Nanobody substitutions against an acyl carrier-related protein from Lachnospiraceae

Target, a peptide maturation system acyl carrier-related protein (possibly one domain of it): MEKEAIEKWIEEYIENTIHITVDKKISLLDPRNGMLPRDLLQLYFAVESYFGIKFEERNVIDERFDYLCNMVDAIQEKLKKIRTEINTYE

Starting nanobody: QVQLQESGGGLVEAGGSLRLSCLGSGLTFSINAYGWFRQAPGKEREFVASILRNPDNINYADSVKGRFTISRDNAKNTVYLQMSSLKPEDTAVYYCAGRLDDGRKVWGQGTQVTVSS

Predicted starting complex, target first:
Amino acid sequence: MEKEAIEKWIEEYIENTIHITVDKKISLLDPRNGMLPRDLLQLYFAVESYFGIKFEERNVIDERFDYLCNMVDAIQEKLKKIRTEINTYE
Amino acid sequence: QVQLQESGGGLVEAGGSLRLSCLGSGLTFSINAYGWFRQAPGKEREFVASILRNPDNINYADSVKGRFTISRDNAKNTVYLQMSSLKPEDTAVYYCAGRLDDGRKVWGQGTQVTVSS
């Protein structure tokens, strides 16, 4: 399932590259995760690069980067839009 | 500036195979999806296949499923359409499209594919 694949990739990136154990029940913004602001920025850039999406300043509020599940949902929504637009002539 | 250039079109017998290429140049990192479209004489341009930056996001038109394969080579900035089991109704001008991060589309010039009986 697409959401599961997105979630797995993000979890693996955080664990393998940022070196933090992911707890889905804790906000990505919560200091208990051990993520620093620079780690979050690194994650945002990695997600944008891997999935080919762009998070706009205005969209940060709408995309809810507080929990992993909300980030996954935001990514999937952007991928659906890209898919729809490339599949049409217009 | 992003530009797309198709190649590989030509004349082929029914049942044959042909590989189209779409070479990207310029700011290709801004392309987040590629598509192939085609337009046969007297018909509207129709979707053929697409591939997103995530490799698992490939889509095909029903008319080409099982016969055509879209792929890309990031090192070469090239997208391919491998066409197999070609039929006369596949005769068309084939166009490559790219979607940029800002939502704009860029198009190649098209390449003619002619499938003879």

The site centered on the target's helical face at Ile82, Arg83, Glu85, Ile86 and Asn87, flanked by loop residues Gly52 to Lys54, Thr88 and Tyr89. The nanobody's CDR1 and CDR2 lay against the helix, Arg99 in CDR3 formed a salt bridge with target Glu85, and framework residues covered target Asn87 to Tyr89. Numbering is sequential along each chain, not an antibody scheme.

All structures and affinity changes here were computed, and none was checked by experiment. Each round modified the best design so far, called the template, and was compared with it.

Round 1 tried Asn57→Asp in CDR2, and predicted affinity was essentially unchanged. Asn57 had only grazed target Glu2 and Arg83, whereas the aspartate formed a salt bridge with Arg83. A surface ion pair may repay little more than the cost of shedding water from its charges. The starting design remained the template.

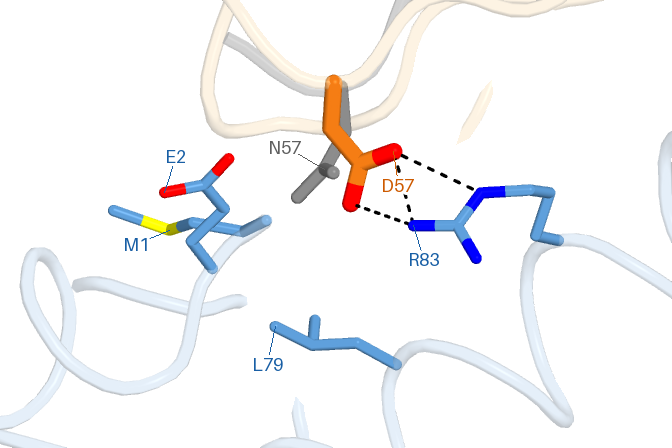
Asn57→Asp near target Met1, Glu2, Leu79 and Arg83, with the old side chain gray, the new one orange and target residues blue. Only one of the repeated predictions is pictured each time, with dashes for its possible hydrogen bonds; the discussion ignores those that don't recur across predictions.

With Asn54→Ser + Asn57→Asp + Asn59→Glu + Asp101→Phe in round 2, predicted affinity increased. The three CDR2 asparagines had all made only marginal contact. Ser54 now hydrogen-bonded to target Tyr50, Asp57 met target Met1 and paired with Arg83, and Glu59 formed its own salt bridge to Arg83 plus a hydrogen bond to Asn87. In CDR3, Asp101 had touched only target Lys54, while the broad phenylalanine ring covered Gly52, Ile53 and Lys54. Both charge pairing and extra buried surface could have helped, but their shares could not be separated. This became the template.

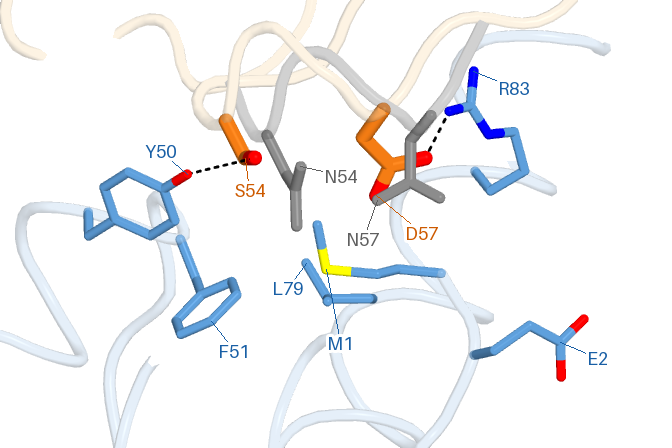
Asn54→Ser and Asn57→Asp with target Met1, Glu2, Tyr50, Phe51, Leu79 and Arg83.

Leu52→Phe, in round 3, raised predicted affinity. In the template this CDR2 leucine rested on target Ile82 alone, and the larger ring spanned Leu79, Ile82 and Arg83, probably filling that largely hydrophobic surface better. Nearby, the binder's Ser50 gained a backbone hydrogen bond to Arg83, although its Arg53 lost contact with target Phe51 and Gly52. Phe52 was carried forward.

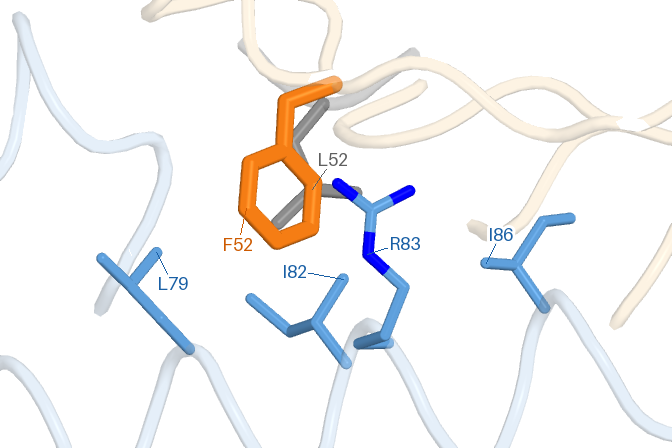
Leu52→Phe with target Leu79, Ile82, Arg83 and Ile86.

Round 4 combined Pro55→Val + Ile58→Thr + Arg99→Asn and gave an increase in predicted affinity. Val55 sat on target Met1, Tyr50 and Phe51 as the proline had, and position 58 stayed peripheral. Asn99 gave up arginine's salt bridge to target Glu85 and its contact with Ile82, instead hydrogen-bonding to Glu85 and lying against Ile86. The binder's Asp57 gained a hydrogen bond to the Met1 backbone, while its Asn32 and Ser54 lost theirs to target Gly52 and Tyr50. No single substitution could be credited, but the salt bridge at 99 was evidently dispensable in this setting. All three entered the template.

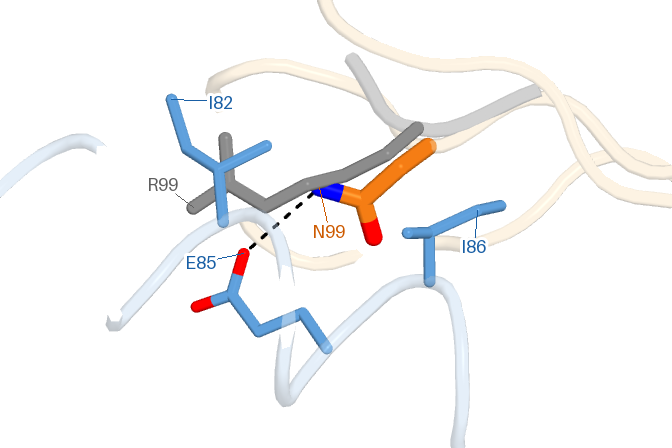
Arg99→Asn with target Ile82, Glu85 and Ile86.

Predicted affinity held about level in round 5, with Val55→Leu. The longer side chain kept target Tyr50 and Phe51 and reached Leu79, but both it and the binder's Asp57 lost their packing against Met1. That looked like an even exchange of hydrophobic contacts, and Val55 stayed.

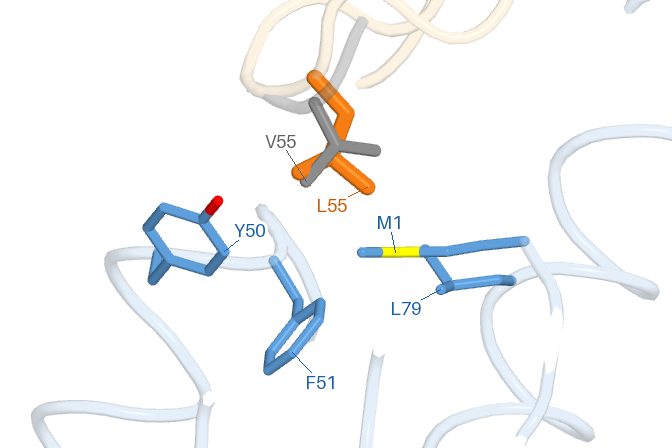
Val55→Leu with target Met1, Tyr50, Phe51 and Leu79.

Round 6, Asp57→Tyr + Ala97→Gln + Gly98→Ser + Lys105→Arg, caused a large decrease in predicted affinity. The complex could not be modelled reliably, so only the old contacts offered clues. Asp57 had tied target Met1 to Arg83, and Lys105 had hydrogen-bonded to the target backbone at Glu85 and Thr88. Ala97 and Gly98 were small CDR3 residues at the edge of target Ile86. Lost charge pairing or crowding could have been responsible, and the template was kept.

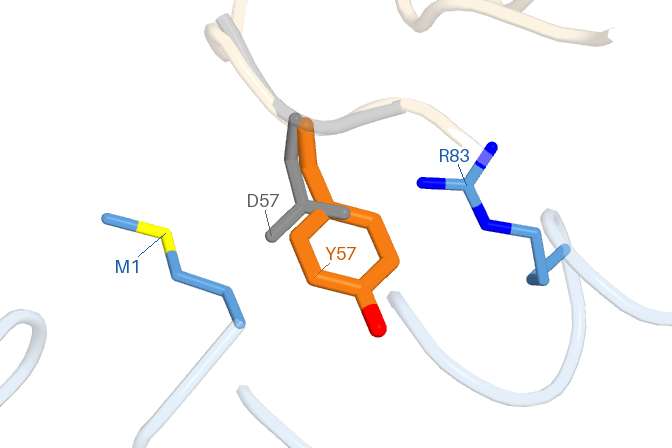
Asp57→Tyr, laid onto the template's pose, with target Met1 and Arg83.

In round 7, Asn99→Asp decreased predicted affinity. The aspartate still lay against target Ile86, but a carboxylate now sat close to Glu85 where the amide had made a hydrogen bond. Since the two side chains are nearly the same shape, repulsion and the loss of a donor were the likely causes. Asn99 was retained.

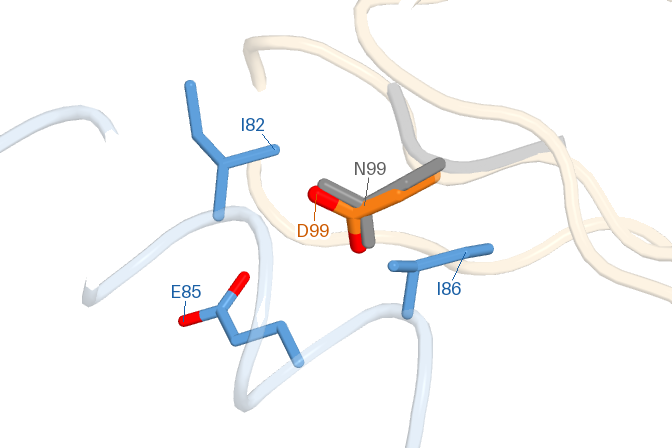
Asn99→Asp with target Ile82, Glu85 and Ile86.

Ser50→Arg + Asp57→Gln + Phe101→Val sent predicted affinity sharply down in round 8, leaving no trustworthy binding geometry. The binder's Ser50, in CDR2, had hydrogen-bonded to target Arg83 and Asn87 while touching Ile86. Arginine there would bring a long cation toward Arg83 just as Gln57 removed one of its acidic partners, and valine would cover less of the target's Gly52 to Lys54 loop. Any of these might have hurt, and none was kept.

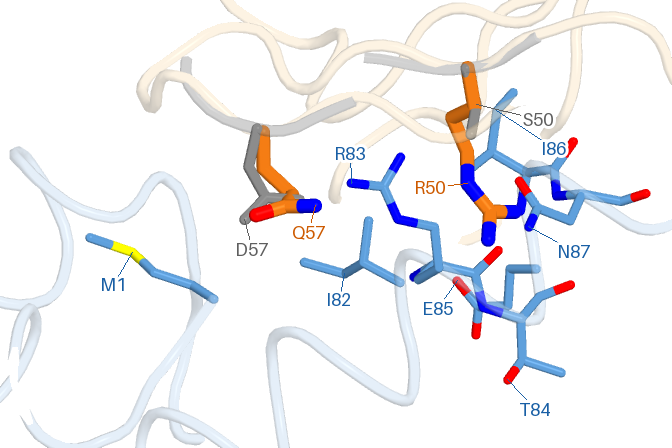
Ser50→Arg and Asp57→Gln, overlaid on the template's pose, with target Met1 and Ile82 through Asn87.

Round 9 introduced Ser50→Asp + Asp57→Ser + Asn99→Tyr, and predicted affinity fell steeply. The model gave no dependable placement of the nanobody. The set shifted an acid from position 57 to 50, presumably giving up Asp57's links to target Met1 and Arg83, and put a bulky ring where asparagine had fitted against target Glu85 and Ile86. The cause remained unresolved and the template stood.

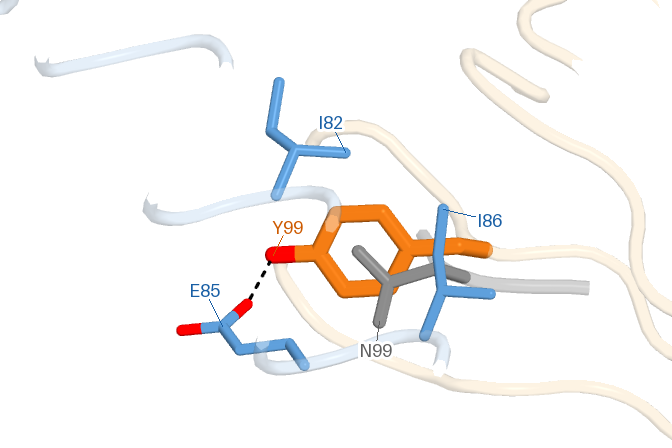
Asn99→Tyr with target Ile82, Glu85 and Ile86.

Phe52→Leu in round 10 lowered predicted affinity. Leucine kept target Arg83 but no longer reached Leu79 or Ile82, and the binder's Ser50 lost its backbone hydrogen bond to Arg83. This mirrored round 3 on a different background, strengthening the inference that the ring's wider coverage mattered. Phe52 stayed.

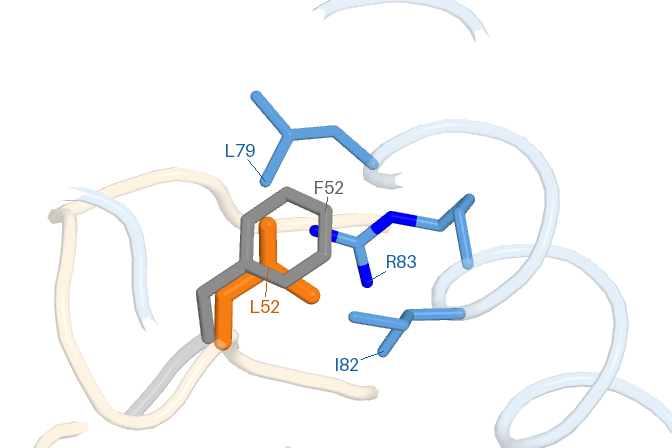
Phe52→Leu with target Leu79, Ile82 and Arg83.

For round 11, Phe52→Leu + Glu59→Asn + Asn99→Arg + Asp102→Asn produced a large drop in predicted affinity. Leu52 touched only target Ile82, Asn59 met Asn87 but lost the salt bridge to Arg83, and the binder's Ser50 lost its hydrogen bonds to Arg83 too. Position 102 in CDR3 made no lasting contact either way. Arg99 restored the salt bridge to target Glu85, which apparently could not offset the thinning of contacts around Arg83. The variant was discarded.

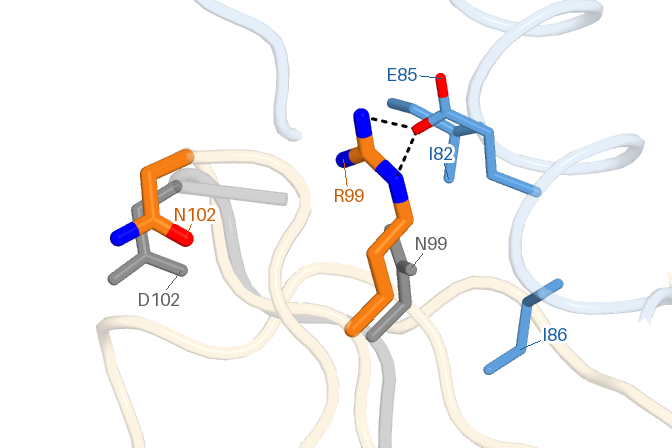
Asn99→Arg and Asp102→Asn with target Ile82, Glu85 and Ile86.

Round 12 changed CDR2 by Ser50→Asn + Ser54→Glu + Asp57→Glu + Glu59→Arg, and predicted affinity decreased greatly. No credible complex emerged. Ser54 had been only loosely associated with target Ser49 to Gly52, but the other three had all engaged Arg83. Reversing the charge at 59 was a plausible culprit, since it replaced a partner of Arg83 with another arginine, though it was not tested alone. The template did not change.

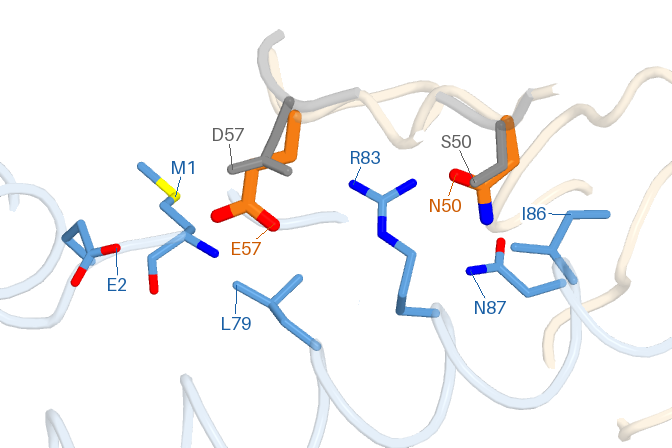
Ser50→Asn and Asp57→Glu, placed on the template's pose, with target Met1, Glu2, Leu79, Arg83, Ile86 and Asn87.

Gly35→Thr + Ala97→Tyr + Gly98→Ala + Phe101→Met, in round 13, cut predicted affinity severely and left the binding mode uncertain. Gly35 in CDR1, like Ala97 and Gly98, had bordered target Ile86, and all three were enlarged. They might have crowded that residue or disturbed the nanobody's own packing, while flexible methionine replaced the flat ring on the target's Gly52 to Lys54 loop. Nothing was carried forward.

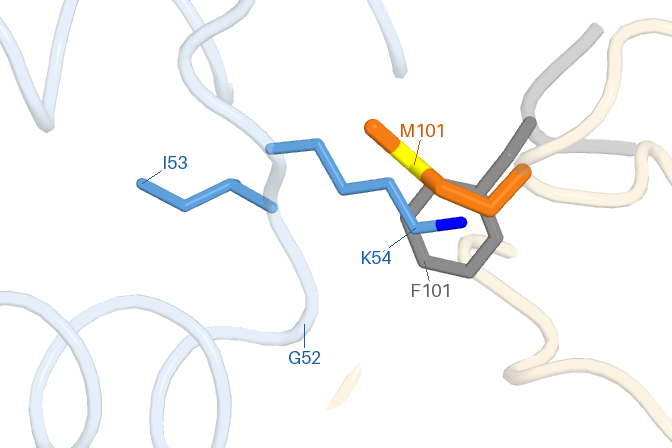
Phe101→Met, superimposed on the template's pose, with target Gly52, Ile53 and Lys54.

Round 14 tested Tyr34→Asn + Gly35→Pro + Asp57→Tyr, with a steep decrease in predicted affinity. In CDR1, position 34 lost its faint contact with target Ile86, while Pro35 pressed against it. Tyr57 touched target Met1 and hydrogen-bonded to Arg83, but could not supply the salt bridge. The binder's Ser50 lost its hydrogen bonds to Arg83, and its Asn32 moved from target Ile82 to Gly52. Proline may also have strained the backbone. The template was retained.

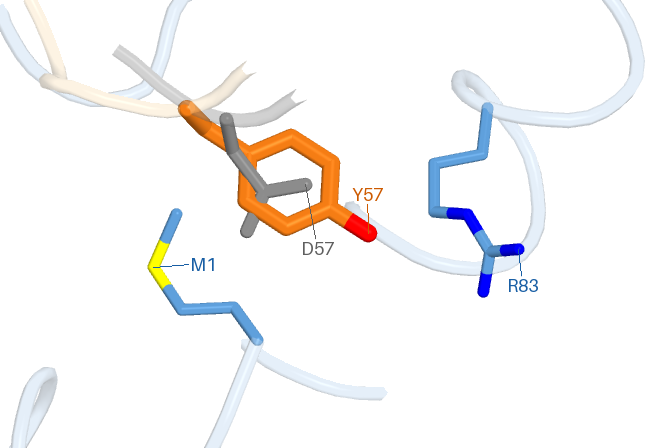
Asp57→Tyr with target Met1 and Arg83.

Ser50→Asp by itself, in round 15, made no real difference to predicted affinity. The aspartate still touched target Ile86 and traded serine's hydrogen bonds to Arg83 and Asn87 for a salt bridge to Arg83. With Asp57 and Glu59 already there, another acid may have had little to add. This also suggested that Asp50 alone did not explain round 9. Ser50 stayed.

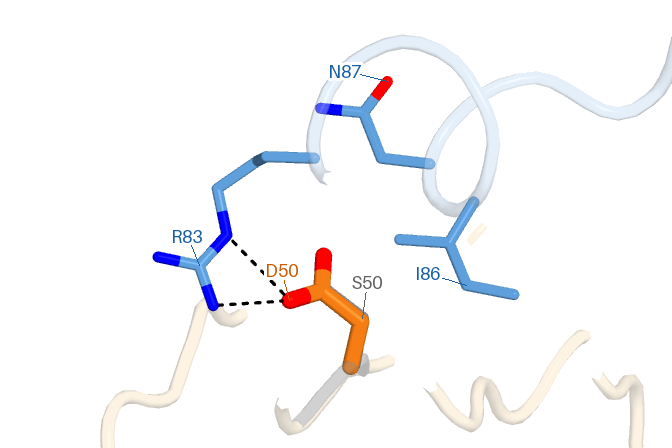
Ser50→Asp with target Arg83, Ile86 and Asn87.

Predicted affinity decreased with Gly98→Ile in round 16. Despite its size, isoleucine only brushed target Ile86, as glycine had. The neighboring Asn99 lost its hydrogen bond to target Glu85, while the binder's Lys105 gained one to the Ile86 backbone. The branched side chain probably shifted CDR3 without adding useful packing, so glycine was kept.

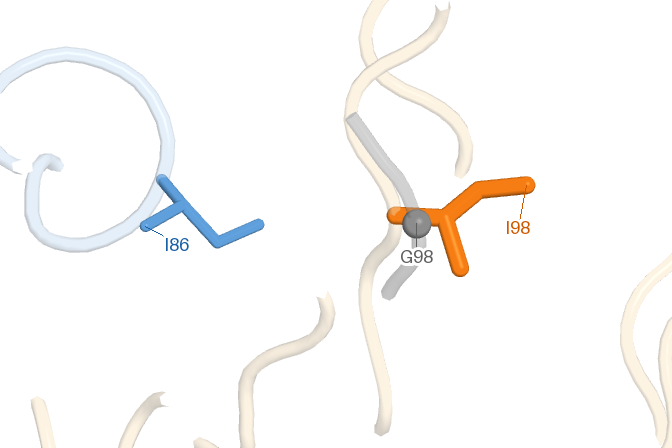
Gly98→Ile with target Ile86.

Round 17, Ser50→Tyr + Thr58→Trp + Asn99→Gly, reduced predicted affinity. The new tyrosine hydrogen-bonded to target Arg83 and lay across Arg83, Ile86 and Asn87, but the binder's Asp57 and Glu59 lost some of their contacts with Met1 and Arg83. Trp58 found no stable partner, and Gly99 gave up the hydrogen bond to target Glu85. Bulk at 50 may have displaced its neighbors, though the loss at 99 could equally have mattered. The template stood.

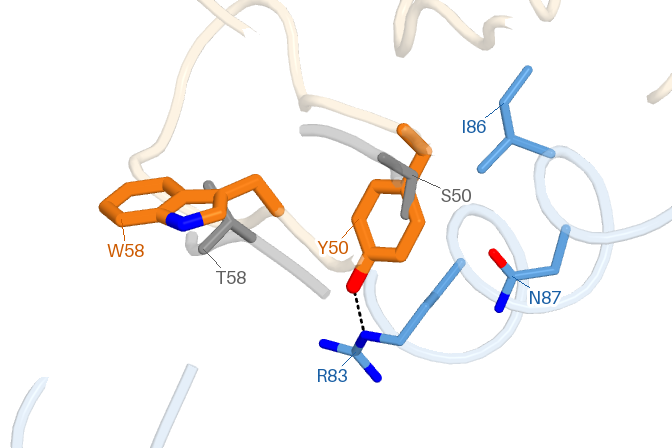
Ser50→Tyr and Thr58→Trp with target Arg83, Ile86 and Asn87.

In round 18, Val55→Ile + Asp57→Glu + Glu59→Asn + Asn99→Leu brought a decrease in predicted affinity. Ile55 exchanged target Tyr50 for Leu79. Glu57 kept the salt bridge to Arg83 and the hydrogen bond to Met1, but lost Asp57's other contacts with them. Asn59 merely touched Arg83, and the binder's Ser50 lost its hydrogen bonds to that residue. Leu99 covered target Ile82, Glu85 and Ile86 but could not hydrogen-bond to Glu85. The added hydrophobic contact seemingly did not repay the polar losses, and the set was dropped.

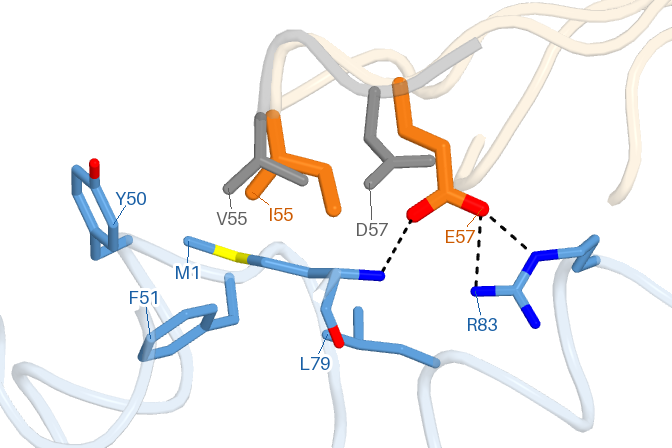
Val55→Ile and Asp57→Glu with target Met1, Tyr50, Phe51, Leu79 and Arg83.

The best design overall was the round 4 template, with a confidently modelled interface and a predicted affinity far above the start. It carried Leu52→Phe + Asn54→Ser + Pro55→Val + Asn57→Asp + Ile58→Thr + Asn59→Glu + Arg99→Asn + Asp101→Phe.

Final nanobody: QVQLQESGGGLVEAGGSLRLSCLGSGLTFSINAYGWFRQAPGKEREFVASIFRSVDDTEYADSVKGRFTISRDNAKNTVYLQMSSLKPEDTAVYYCAGNLFDGRKVWGQGTQVTVSS

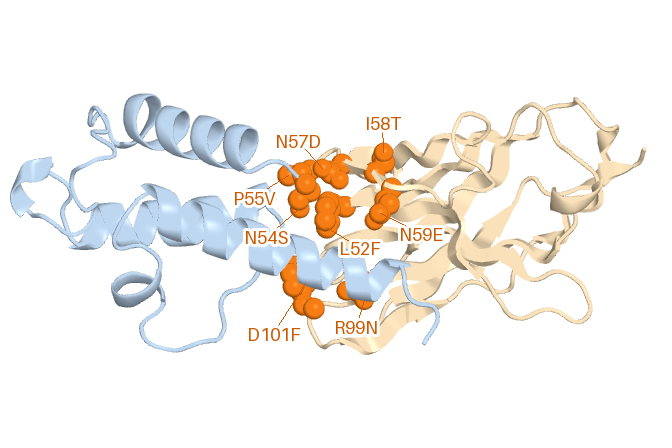
The whole final complex, with the target pale blue, the nanobody pale orange and side chains that differ from the start as orange spheres.

Taken together, the predictions favored a binder that surrounded target Arg83 with hydrophobic and acidic partners. The clearest preference was phenylalanine over leucine at binder position 52, spanning target Leu79, Ile82 and Arg83. Around it they favored Asp57 and Glu59 as a pair, though Asp57 alone added little, and a small polar residue, serine or aspartate, at 50. Valine or leucine at 55 suited the patch around target Tyr50 and Phe51. In CDR3, the best design had a neutral hydrogen-bond donor at 99 facing target Glu85 and an aromatic ring at 101 on the target's Gly52 to Lys54 loop, both acquired alongside other substitutions. It also kept the binder's Lys105 on the target backbone and framework Phe37, Arg45, Phe47 and Trp107 over target Asn87 to Tyr89.

Single substitutions argued against an acid at binder position 99 and a bulky residue at 98. On the weaker evidence of combined substitutions, the predictions also disfavored removing the acids at 57 and 59, placing positive charge near target Arg83, and enlarging the binder's Gly35 or Ala97 beside target Ile86.